User: How can an antibody grip a helical surface that mixes greasy side chains with charges of both signs? The target is a plasmid stabilization system protein from Alteromonadaceae.

Target: MPVYRLTNAADEDLEKIIRYGIRHFGESSAIEFYEGLLSVLNAITNSPDQYPFAFTAHEKFQKAVYESYAVFFVQKPEYIEITRVLRKENYNQLLD

Starting antibody Fv: VH: EVQLQESGTELVKPGASVKISCKASGYTFPFYEMHWVKQRPEQGLEWIGYIKAVFGRLKYNEKFKVKATLTADQSSSTAYMQLNSLTSEDSAVYFCKRQVFYFLSYAYWGQGTTLTVSS VL: DIELTQSPSSLSASLGGKVTITCKASQDAGDDVGWYQHKPGKGPRLLIHYTDNLQPGIPSRFRGSGSGRDYSFSISNLEGGDIATYYCLQDRKPTTFGGGTKLEIK

The predicted pose of the binder on its target:
């Protein structure tokens, strides 16, 4: 059984990141970046409690950093939900 | 190294069902799209759909939405396609293909499974 | 869906010659067109992606071009190993393929 899943927003975030990588750095570099990001997702599922918490006015979530990006997630009873994957300059408005 | 090993050739009767397998190795199976493609000599290649197990994502070509059912078993790194209510139109070679989004250059293909539907 | 009309459906040519295959899309394909080689008993092999980008290890005698709705693929200095069926494809919602072109060499 998968130990995590993406929201629609996170899936769209990933697609944008990959398209950007292909356009600006080429397919080989974009694949390497994507595989590194997947490794971070694996690390989250193995030890989710090691990651710092973050809050908005309405939600509690956790953050893992990879390169210039942050992976935002929440722990659910049976899986880890990846809610957003955002570049650092794009997520400061999300946090308190 | 990425390898996709499909199940062997199938000979089946009309009206039956068949389940074709694609065993993957050399990569983190649940994180990549596994696509299925139908090839007939005179009709060329047709895309059936894909599954990405870790993200709970399934997509089908509307033409195949009733005919095909895509599943995956993460513990065995195996993708499956079940074809129902077989007719002679389902006789074809079926390929599995691993792909990452728009990275066509990183697509890997299985060897193909030949399905023959005859009485 | 974007339909691809590939022509011709078959070709016969001489060793050392050149062939050209065309692929017309029903709507703008955004340069997301690739070309595959398929030989019996083997999986399809990607030759060109993004219209004109050669895959690593593919000889430069294979070429792609085009934009919008009109795409071309050519093979120069034909060799016996080029006997195959060639397909165009596009990967913009959902993936679709051209009808294929069977190449024979005399």
């Amino acid at each position: 059984m998968p130990v995590y899943r993406l929201t629609n927003a996170a899936d769209e975030d990933l697609e944008k990141i990959i398209r950007y990588g292909i356009r600006h750095f080429g397919e080989s570099s974009a694949i390497e970046f994507y595989e590194g990001l997947l490794s971070v997702l694996n690390a989250i599922t193995n030890s989710p409690d090691q990651y710092p918490f973050a809050f908005t006015a309405h939600e509690k979530f956790q953050k893992a950093v990879y390169e210039s990006y942050a992976v935002f997630f929440v722990q659910k009873p049976e899986y880890i939900e990846i809610t957003r994957v955002l570049r650092k300059e794009n997520y400061n408005q999300l946090l308190d | 190294e990425v390898q996709l090993q499909e199940s062997g050739t199938e000979l089946v009767k009309p009206g039956a069902s068949v389940k074709i397998s694609c065993k993957a190795s050399g990569y983190t199976f649940p994180f990549y799209e596994m696509h299925w493609v139908k090839q007939r000599p005179e009709q060329g290649l047709e895309w059936i759909g894909y599954i990405k197990a870790v993200f709970g994502r399934l997509k089908y070509n509307e033409k195949f939405k009733v005919k095909a059912t895509l599943t995956a078993d993460q513990s065995s790194s195996t993708a499956y396609m079940q074809l129902n209510s077989l007719t002679s139109e389902d006789s074809a070679v079926y390929f599995c293909k691993r792909q990452v989004f728009y990275f066509l250059s990183y697509a890997y293909w299985g060897q193909g499974t030949t399905l023959t539907v005859s009485s | 869906d974007i339909e691809l009309t590939q022509s011709p459906s078959s070709l016969s040519a001489s060793l050392g010659g050149k062939v050209t295959i065309t692929c017309k899309a029903s709507q703008d394909a955004g340069d997301d067109v690739g070309w595959y080689q398929h030989k019996p008993g083997k999986g399809p092999r990607l030759l060109i992606h993004y219209t004109d980008n050669l895959q690593p290890g593919i000889p430069s005698r294979f070429r792609g071009s085009g934009s919008g709705r009109d795409y071309s693929f050519s093979i120069s200095n034909l060799e016996g190993g080029d006997i195959a069926t060639y397909y165009c494809l596009q990967d913009r919602k959902p993936t679709t393929f051209g009808g294929g072109t069977k190449l024979e060499i005399k």

Advisor: It has to cover nonpolar groups while leaving charges with partners or water. Every structure here is modeled, and every binding effect is a prediction rather than a measurement. H: and L: mark the heavy and light chains, each numbered sequentially; target residues have no prefix. The reference is the best design so far, initially this Fv.

User: Classify H:Y32R + H:F103N as affinity-enhancing, affinity-reducing or neutral.

Advisor: Predicted to be affinity-reducing. In the reference, H:Y32 in CDR-H1 hydrogen-bonds to E35, and H:F103 in CDR-H3 lies against I18, I22, A30 and I31. Asparagine probably covers that greasy patch poorly, but the variant cannot be placed reliably, and either mutation could be responsible.

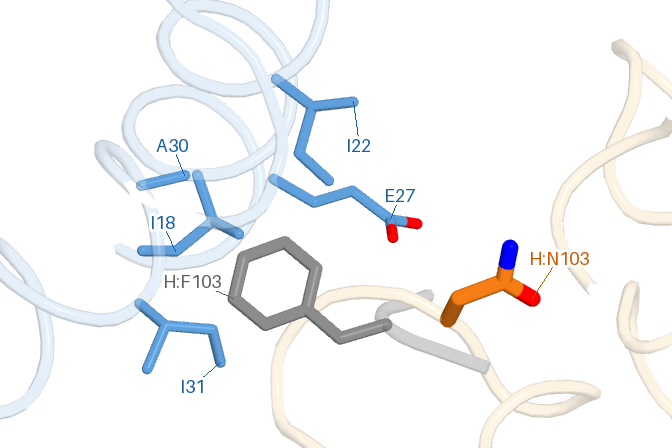
H:F103N overlaid on the reference pose near I18, I22 and I31, with the old side chain gray, the new one orange and target residues blue. These views use one predicted model apiece and draw its polar contacts as dashes; the description keeps to bonds found in a majority of the models.

User: Would H:Y32T + H:F103D bind any differently from the reference?

Advisor: Yes, more weakly, by prediction. No dependable pose emerges. Threonine may be too short to reach E35, while aspartate brings a charge to the nonpolar patch, near the acidic E27.

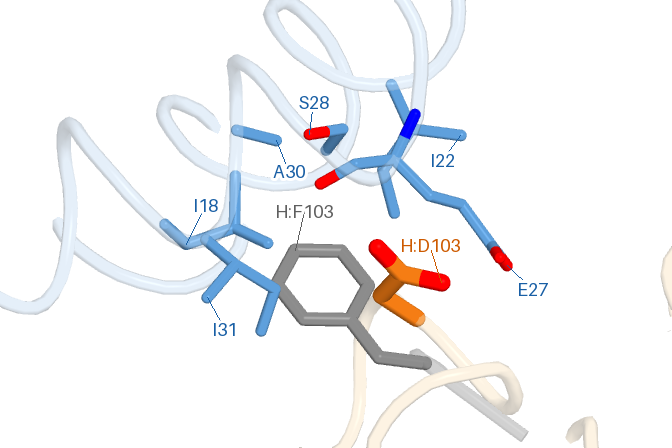
H:F103D overlaid on the reference pose near I22, E27 and I31.

User: Tell me what H:Y102H + H:Y106M does to affinity.

Advisor: It leaves predicted affinity about unchanged, so the reference stays. In CDR-H3, histidine keeps tyrosine's hydrogen bond to E15 and adds one to R19. Methionine retains contact with E27 and I31 and reaches I22, but loses the hydrogen bond to S28. The L:H49 bond to E27 also goes, so gains and losses may cancel.

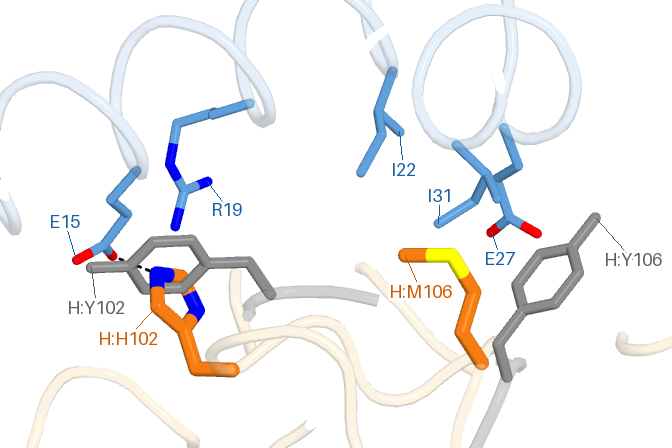
H:Y102H + H:Y106M with E15, R19, I22 and I31, the old binder overlaid on the new pose.

User: Statement: H:Y32W + H:F101S would impair recognition. True?

Advisor: True, recognition is expected to suffer, and the pose is uncertain. Tryptophan lacks the hydroxyl that tyrosine offers E35, and serine removes a CDR-H3 ring resting on I18 and Y34. Either loss could matter.

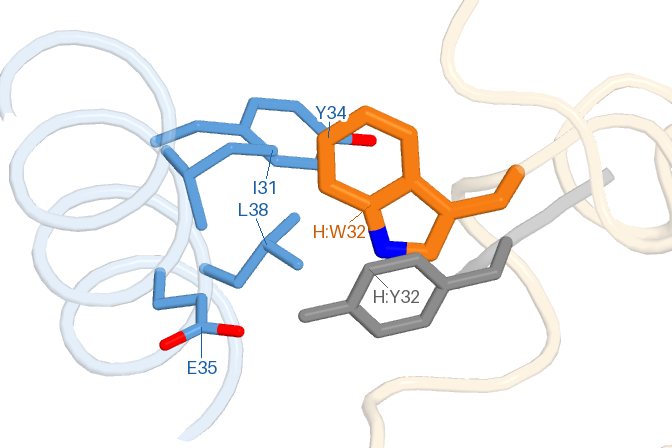
H:Y32W overlaid on the reference pose near Y34, E35 and L38.

User: How would you classify H:F31Y + H:V100F + H:S105P?

Advisor: Affinity-enhancing in the prediction, and it becomes the reference. Valine at H:100 reaches only I31 and Y34; phenylalanine also spans I18, I22 and A30, plausibly burying more nonpolar surface. H:Y31 in CDR-H1 keeps L38, gives up Y4 and gains a backbone-mediated hydrogen bond with Y34. Proline forfeits serine's bond to E27. Elsewhere, H:F55 gains L14 and L:K93 pairs with E15, while H:Y102 leaves E15 and H:F103 leaves I18. The credit belongs to the combination.

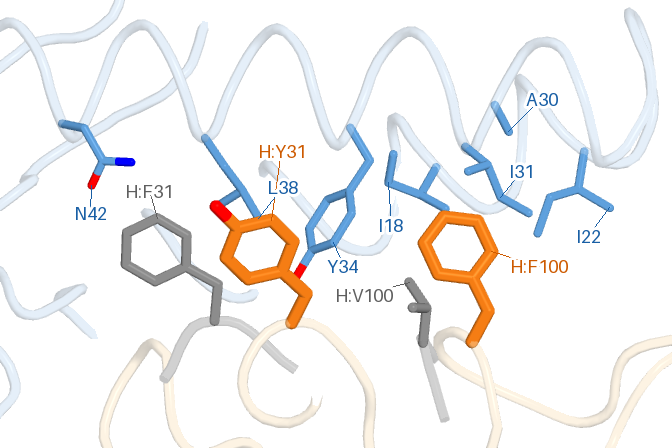
H:F31Y + H:V100F with I18, I22, I31, Y34 and L38.

User: Would H:Y31R + H:F100N change binding?

Advisor: Yes, it is predicted to be much weaker, with no trustworthy pose. Arginine puts a charge where a ring meets L38, and asparagine puts a small amide where phenylalanine covers the isoleucines. Both seem poor matches for greasy surfaces.

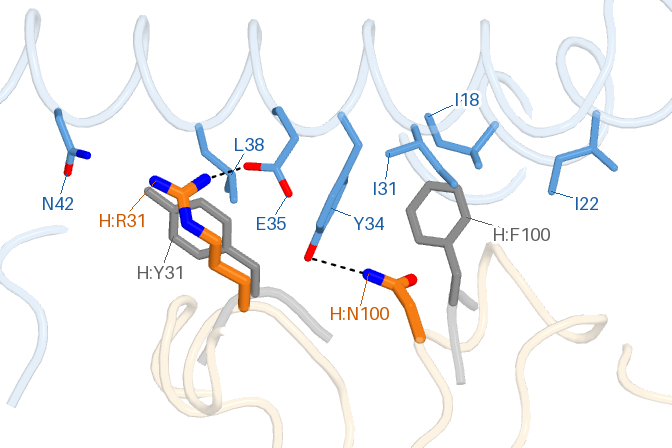
H:Y31R + H:F100N with I18, I22, I31 and L38.

User: What does H:F100S + H:Y102F do to affinity?

Advisor: It lowers predicted affinity sharply and leaves the placement unresolved. Phenylalanine preserves the H:102 ring that leans on R19, whereas serine removes most of the nonpolar bulk at H:100. That makes serine the likelier cause, though it is not tested alone.

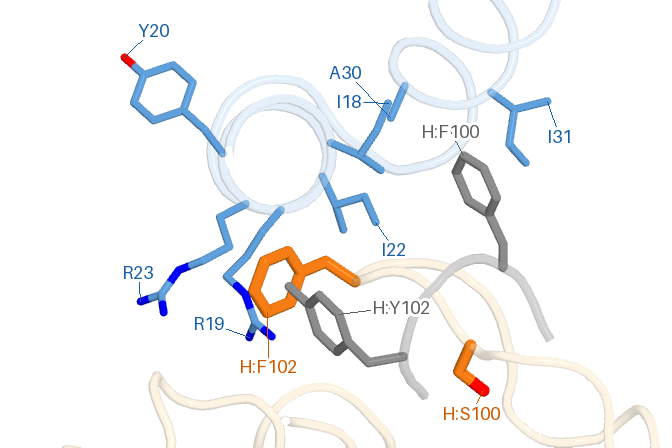
H:F100S + H:Y102F overlaid on the reference pose near I18, R19, I22 and I31.

User: Is it true that H:R57K + H:F100L would impair recognition?

Advisor: Not true; modeled recognition holds roughly steady, and the reference stays. Lysine in CDR-H2 keeps the salt bridge to D11 but loses arginine's hydrogen bonds to N8 and the T7 backbone. Leucine retains only Y34. Compensation may come from H:F103 meeting I22 and from new hydrogen bonds, H:K52 to Y34 and H:Y102 to R19. A sizable aliphatic side chain appears tolerable at H:100.

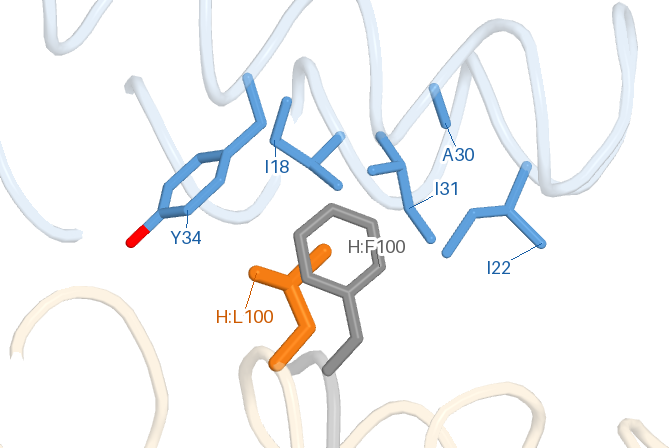
H:F100L with I18, I22, I31 and Y34.

User: Classify H:Y102S + L:D32E.

Advisor: Predicted to be affinity-enhancing, so this is the new reference. In CDR-L1, aspartate pairs with R19, while the longer glutamate reaches both R19 and R23. Serine only grazes R19 and I22, and L:D91 gains a salt bridge to R19. Removing the tyrosine ring may open that arginine to the light chain's acids, although the two effects cannot be separated.

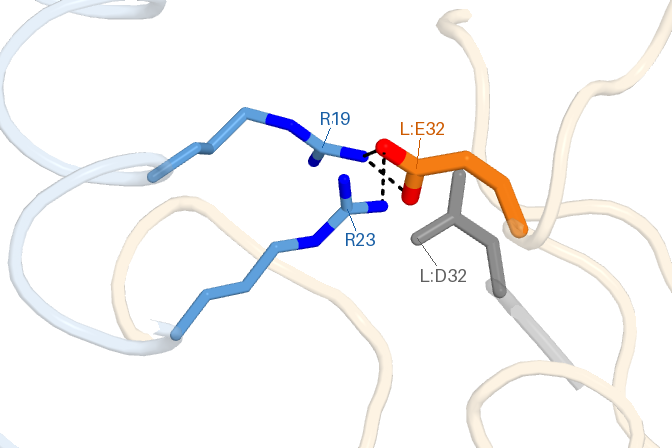
L:D32E with R19 and R23.

User: Would H:R57P + H:F100N + H:F101I bind differently?

Advisor: Yes, far more weakly in the prediction, with no reliable pose. Proline cannot reproduce arginine's salt bridge to D11 or its hydrogen bonds to N8 and the nearby backbone. Both central rings also go, including H:F101, which covers L14, E15, I18 and Y34. Any of these losses could contribute.

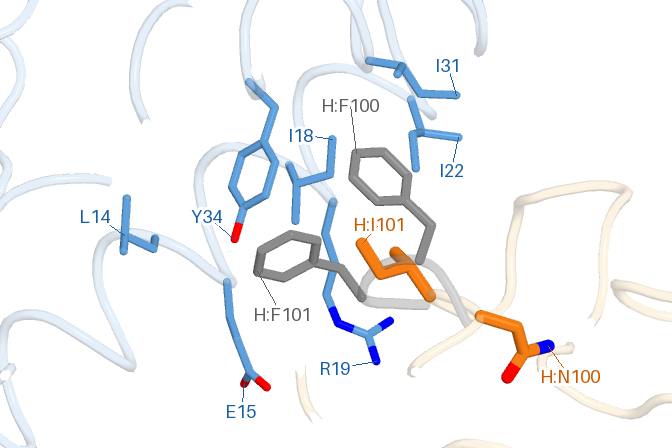
H:F101I + H:F100N with L14, I18, I22, I31 and Y34.

User: Tell me what H:Y32W + H:V54L + H:F55M does to affinity.

Advisor: It greatly lowers expected affinity, and the binder's position is uncertain. H:Y32 and H:V54 only brush the target in this reference, but H:F55 in CDR-H2 nestles among Y4, L6, L14, Y34 and L38. Flexible methionine may fill that site less well than a flat ring, or its enlarged neighbors may crowd the interface.

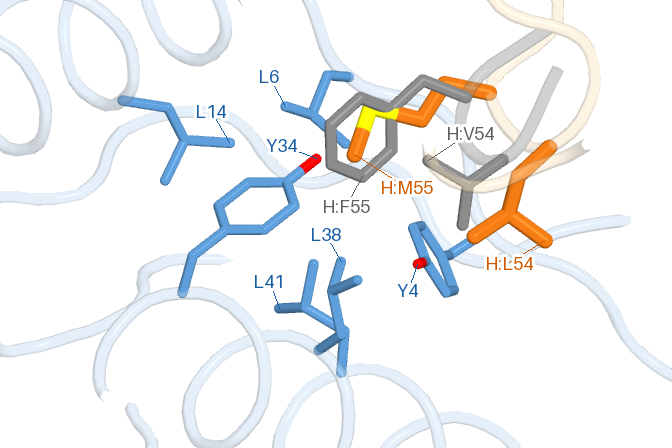
H:F55M + H:V54L with Y4, L6, L14, Y34 and L38.

User: Statement: H:F100V + H:F101W + L:E32F would impair recognition. True?

Advisor: True, the predicted impairment is severe, with no settled pose. Valine shrinks H:100, tryptophan may be too large against L14 and I18, and L:F32 cannot form salt bridges to R19 and R23. Staying hydrophobic at H:100 and H:101 does not rescue this combination.

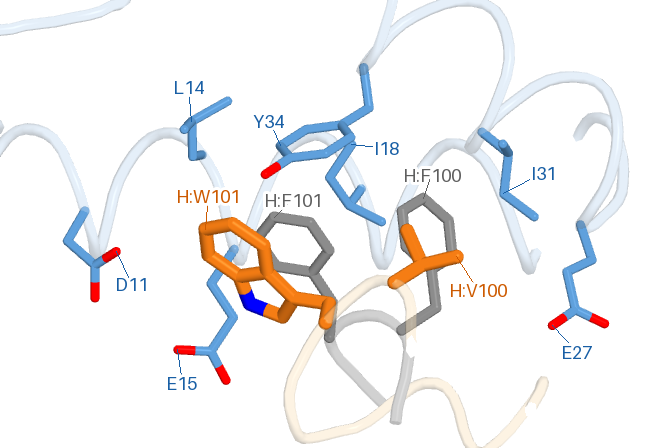
H:F101W + H:F100V with L14, I18, I31 and Y34.

User: Which class does H:F103S + L:D91N fall into?

Advisor: Affinity-enhancing, as modeled, and it becomes the reference. H:F103 has no stable contact by now, whereas serine hydrogen-bonds to E27. In CDR-L3, asparagine loses the salt bridge to R19 but keeps the backbone-mediated hydrogen bond. H:Y106 gains I31 and L:Y50 gains I22. With H:F100 covering the isoleucines, H:103 seems free to turn polar, unlike in the starting Fv, though neither mutation is isolated.

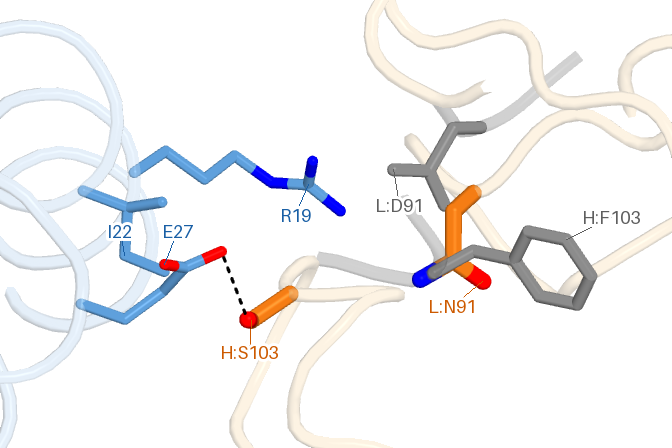
L:D91N + H:F103S with R19, I22 and E27.

User: Would H:V54E + H:F55M bind any differently from the reference?

Advisor: Yes, much more weakly by prediction, and the pose shifts. Valine rests on Y4, while glutamate merely skims Y4 and L6. Methionine leaves phenylalanine's hydrophobic site for R5. H:R57 stops lying against D11 and H:F100 loses A30, and new contacts such as H:S103 to E15 apparently do not compensate. Both variants carrying H:F55M fare badly, suggesting the ring anchors this loop, but both also alter H:54.

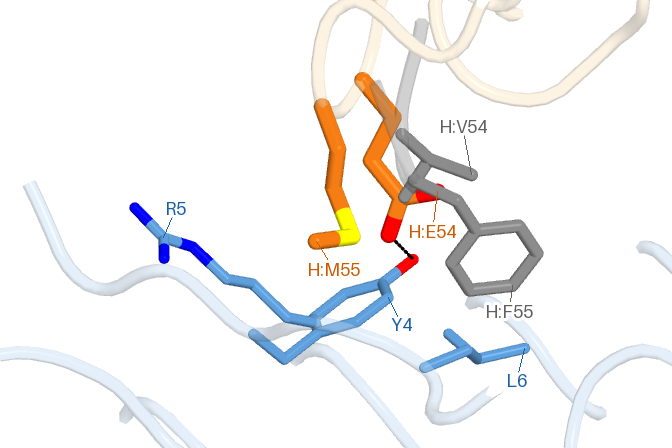
H:F55M + H:V54E with Y4, R5 and L6, the old binder overlaid on the new pose.

User: What does H:T28K + H:Y106V do to affinity?

Advisor: It lowers computed affinity. Lysine in CDR-H1 forms a salt bridge to E35, where threonine has no lasting contact. Valine, however, loses tyrosine's hold on E27 and I31, probably because it is too short.

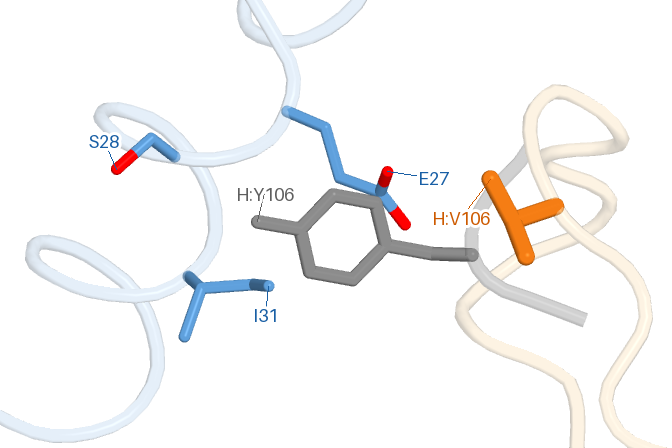
H:Y106V with E27, S28 and I31.

User: True or not: H:T28K + L:N53K would impair recognition?

Advisor: Not true; predicted recognition stays about level, so the reference stands. H:K28 again pairs with E35, and L:53 in CDR-L2 makes no persistent contact as either residue. The bridge seems to add little, perhaps because water competes for it. This points to H:Y106V as the likelier liability in the previous step.

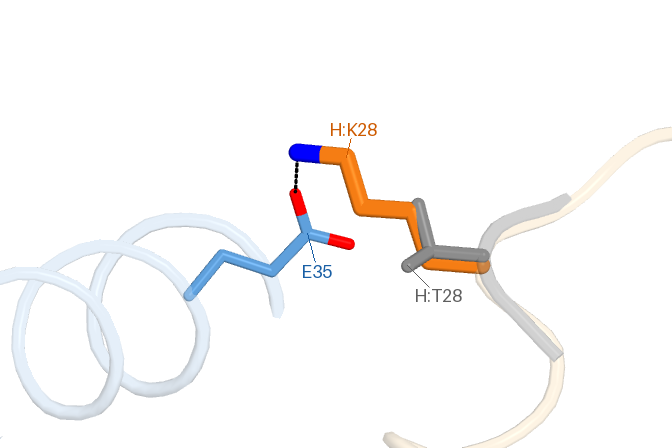
H:T28K with E35.

User: Which design is best overall?

Advisor: The one carrying H:F31Y + H:V100F + H:Y102S + H:F103S + H:S105P + L:D32E + L:D91N. It is predicted to bind far better than the start, with moderate confidence in its interface.

Sequence: VH: EVQLQESGTELVKPGASVKISCKASGYTFPYYEMHWVKQRPEQGLEWIGYIKAVFGRLKYNEKFKVKATLTADQSSSTAYMQLNSLTSEDSAVYFCKRQFFSSLPYAYWGQGTTLTVSS VL: DIELTQSPSSLSASLGGKVTITCKASQDAGDEVGWYQHKPGKGPRLLIHYTDNLQPGIPSRFRGSGSGRDYSFSISNLEGGDIATYYCLQNRKPTTFGGGTKLEIK

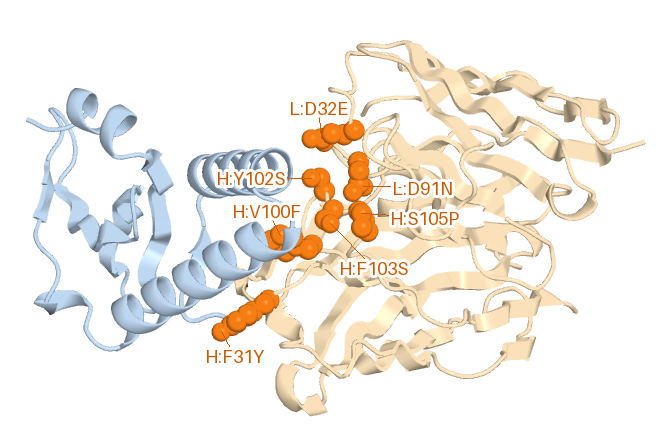
The final complex, with the target pale blue, the binder pale orange and side chains that differ from the start as orange spheres.

User: What does this target want from a binder?

Advisor: The predictions favor a hydrophobic center with polar partners around it. The center uses phenylalanine at H:100 against I18, I22, A30, I31 and Y34, at H:101 against L14, I18 and Y34, and at H:55 among Y4, L6, L14, Y34 and L38. Leucine at H:100 is tolerated alongside H:R57K. Tyrosines at H:31 and H:106 extend the coverage to L38 and I31.

Around this, the models favor a positive charge at H:57 for D11, light-chain acids at L:31 and L:32 for R23 and R19, and tyrosine at H:32 for E35. Once H:F100 is present, serines suit H:102 and H:103, together with their accompanying light-chain mutations.

The predictions argue against small polar residues at H:100, replacing H:F55 or H:F101, shortening H:106 to valine, and counting on an extra peripheral salt bridge. Every step combines mutations, so these preferences for individual positions remain inferences.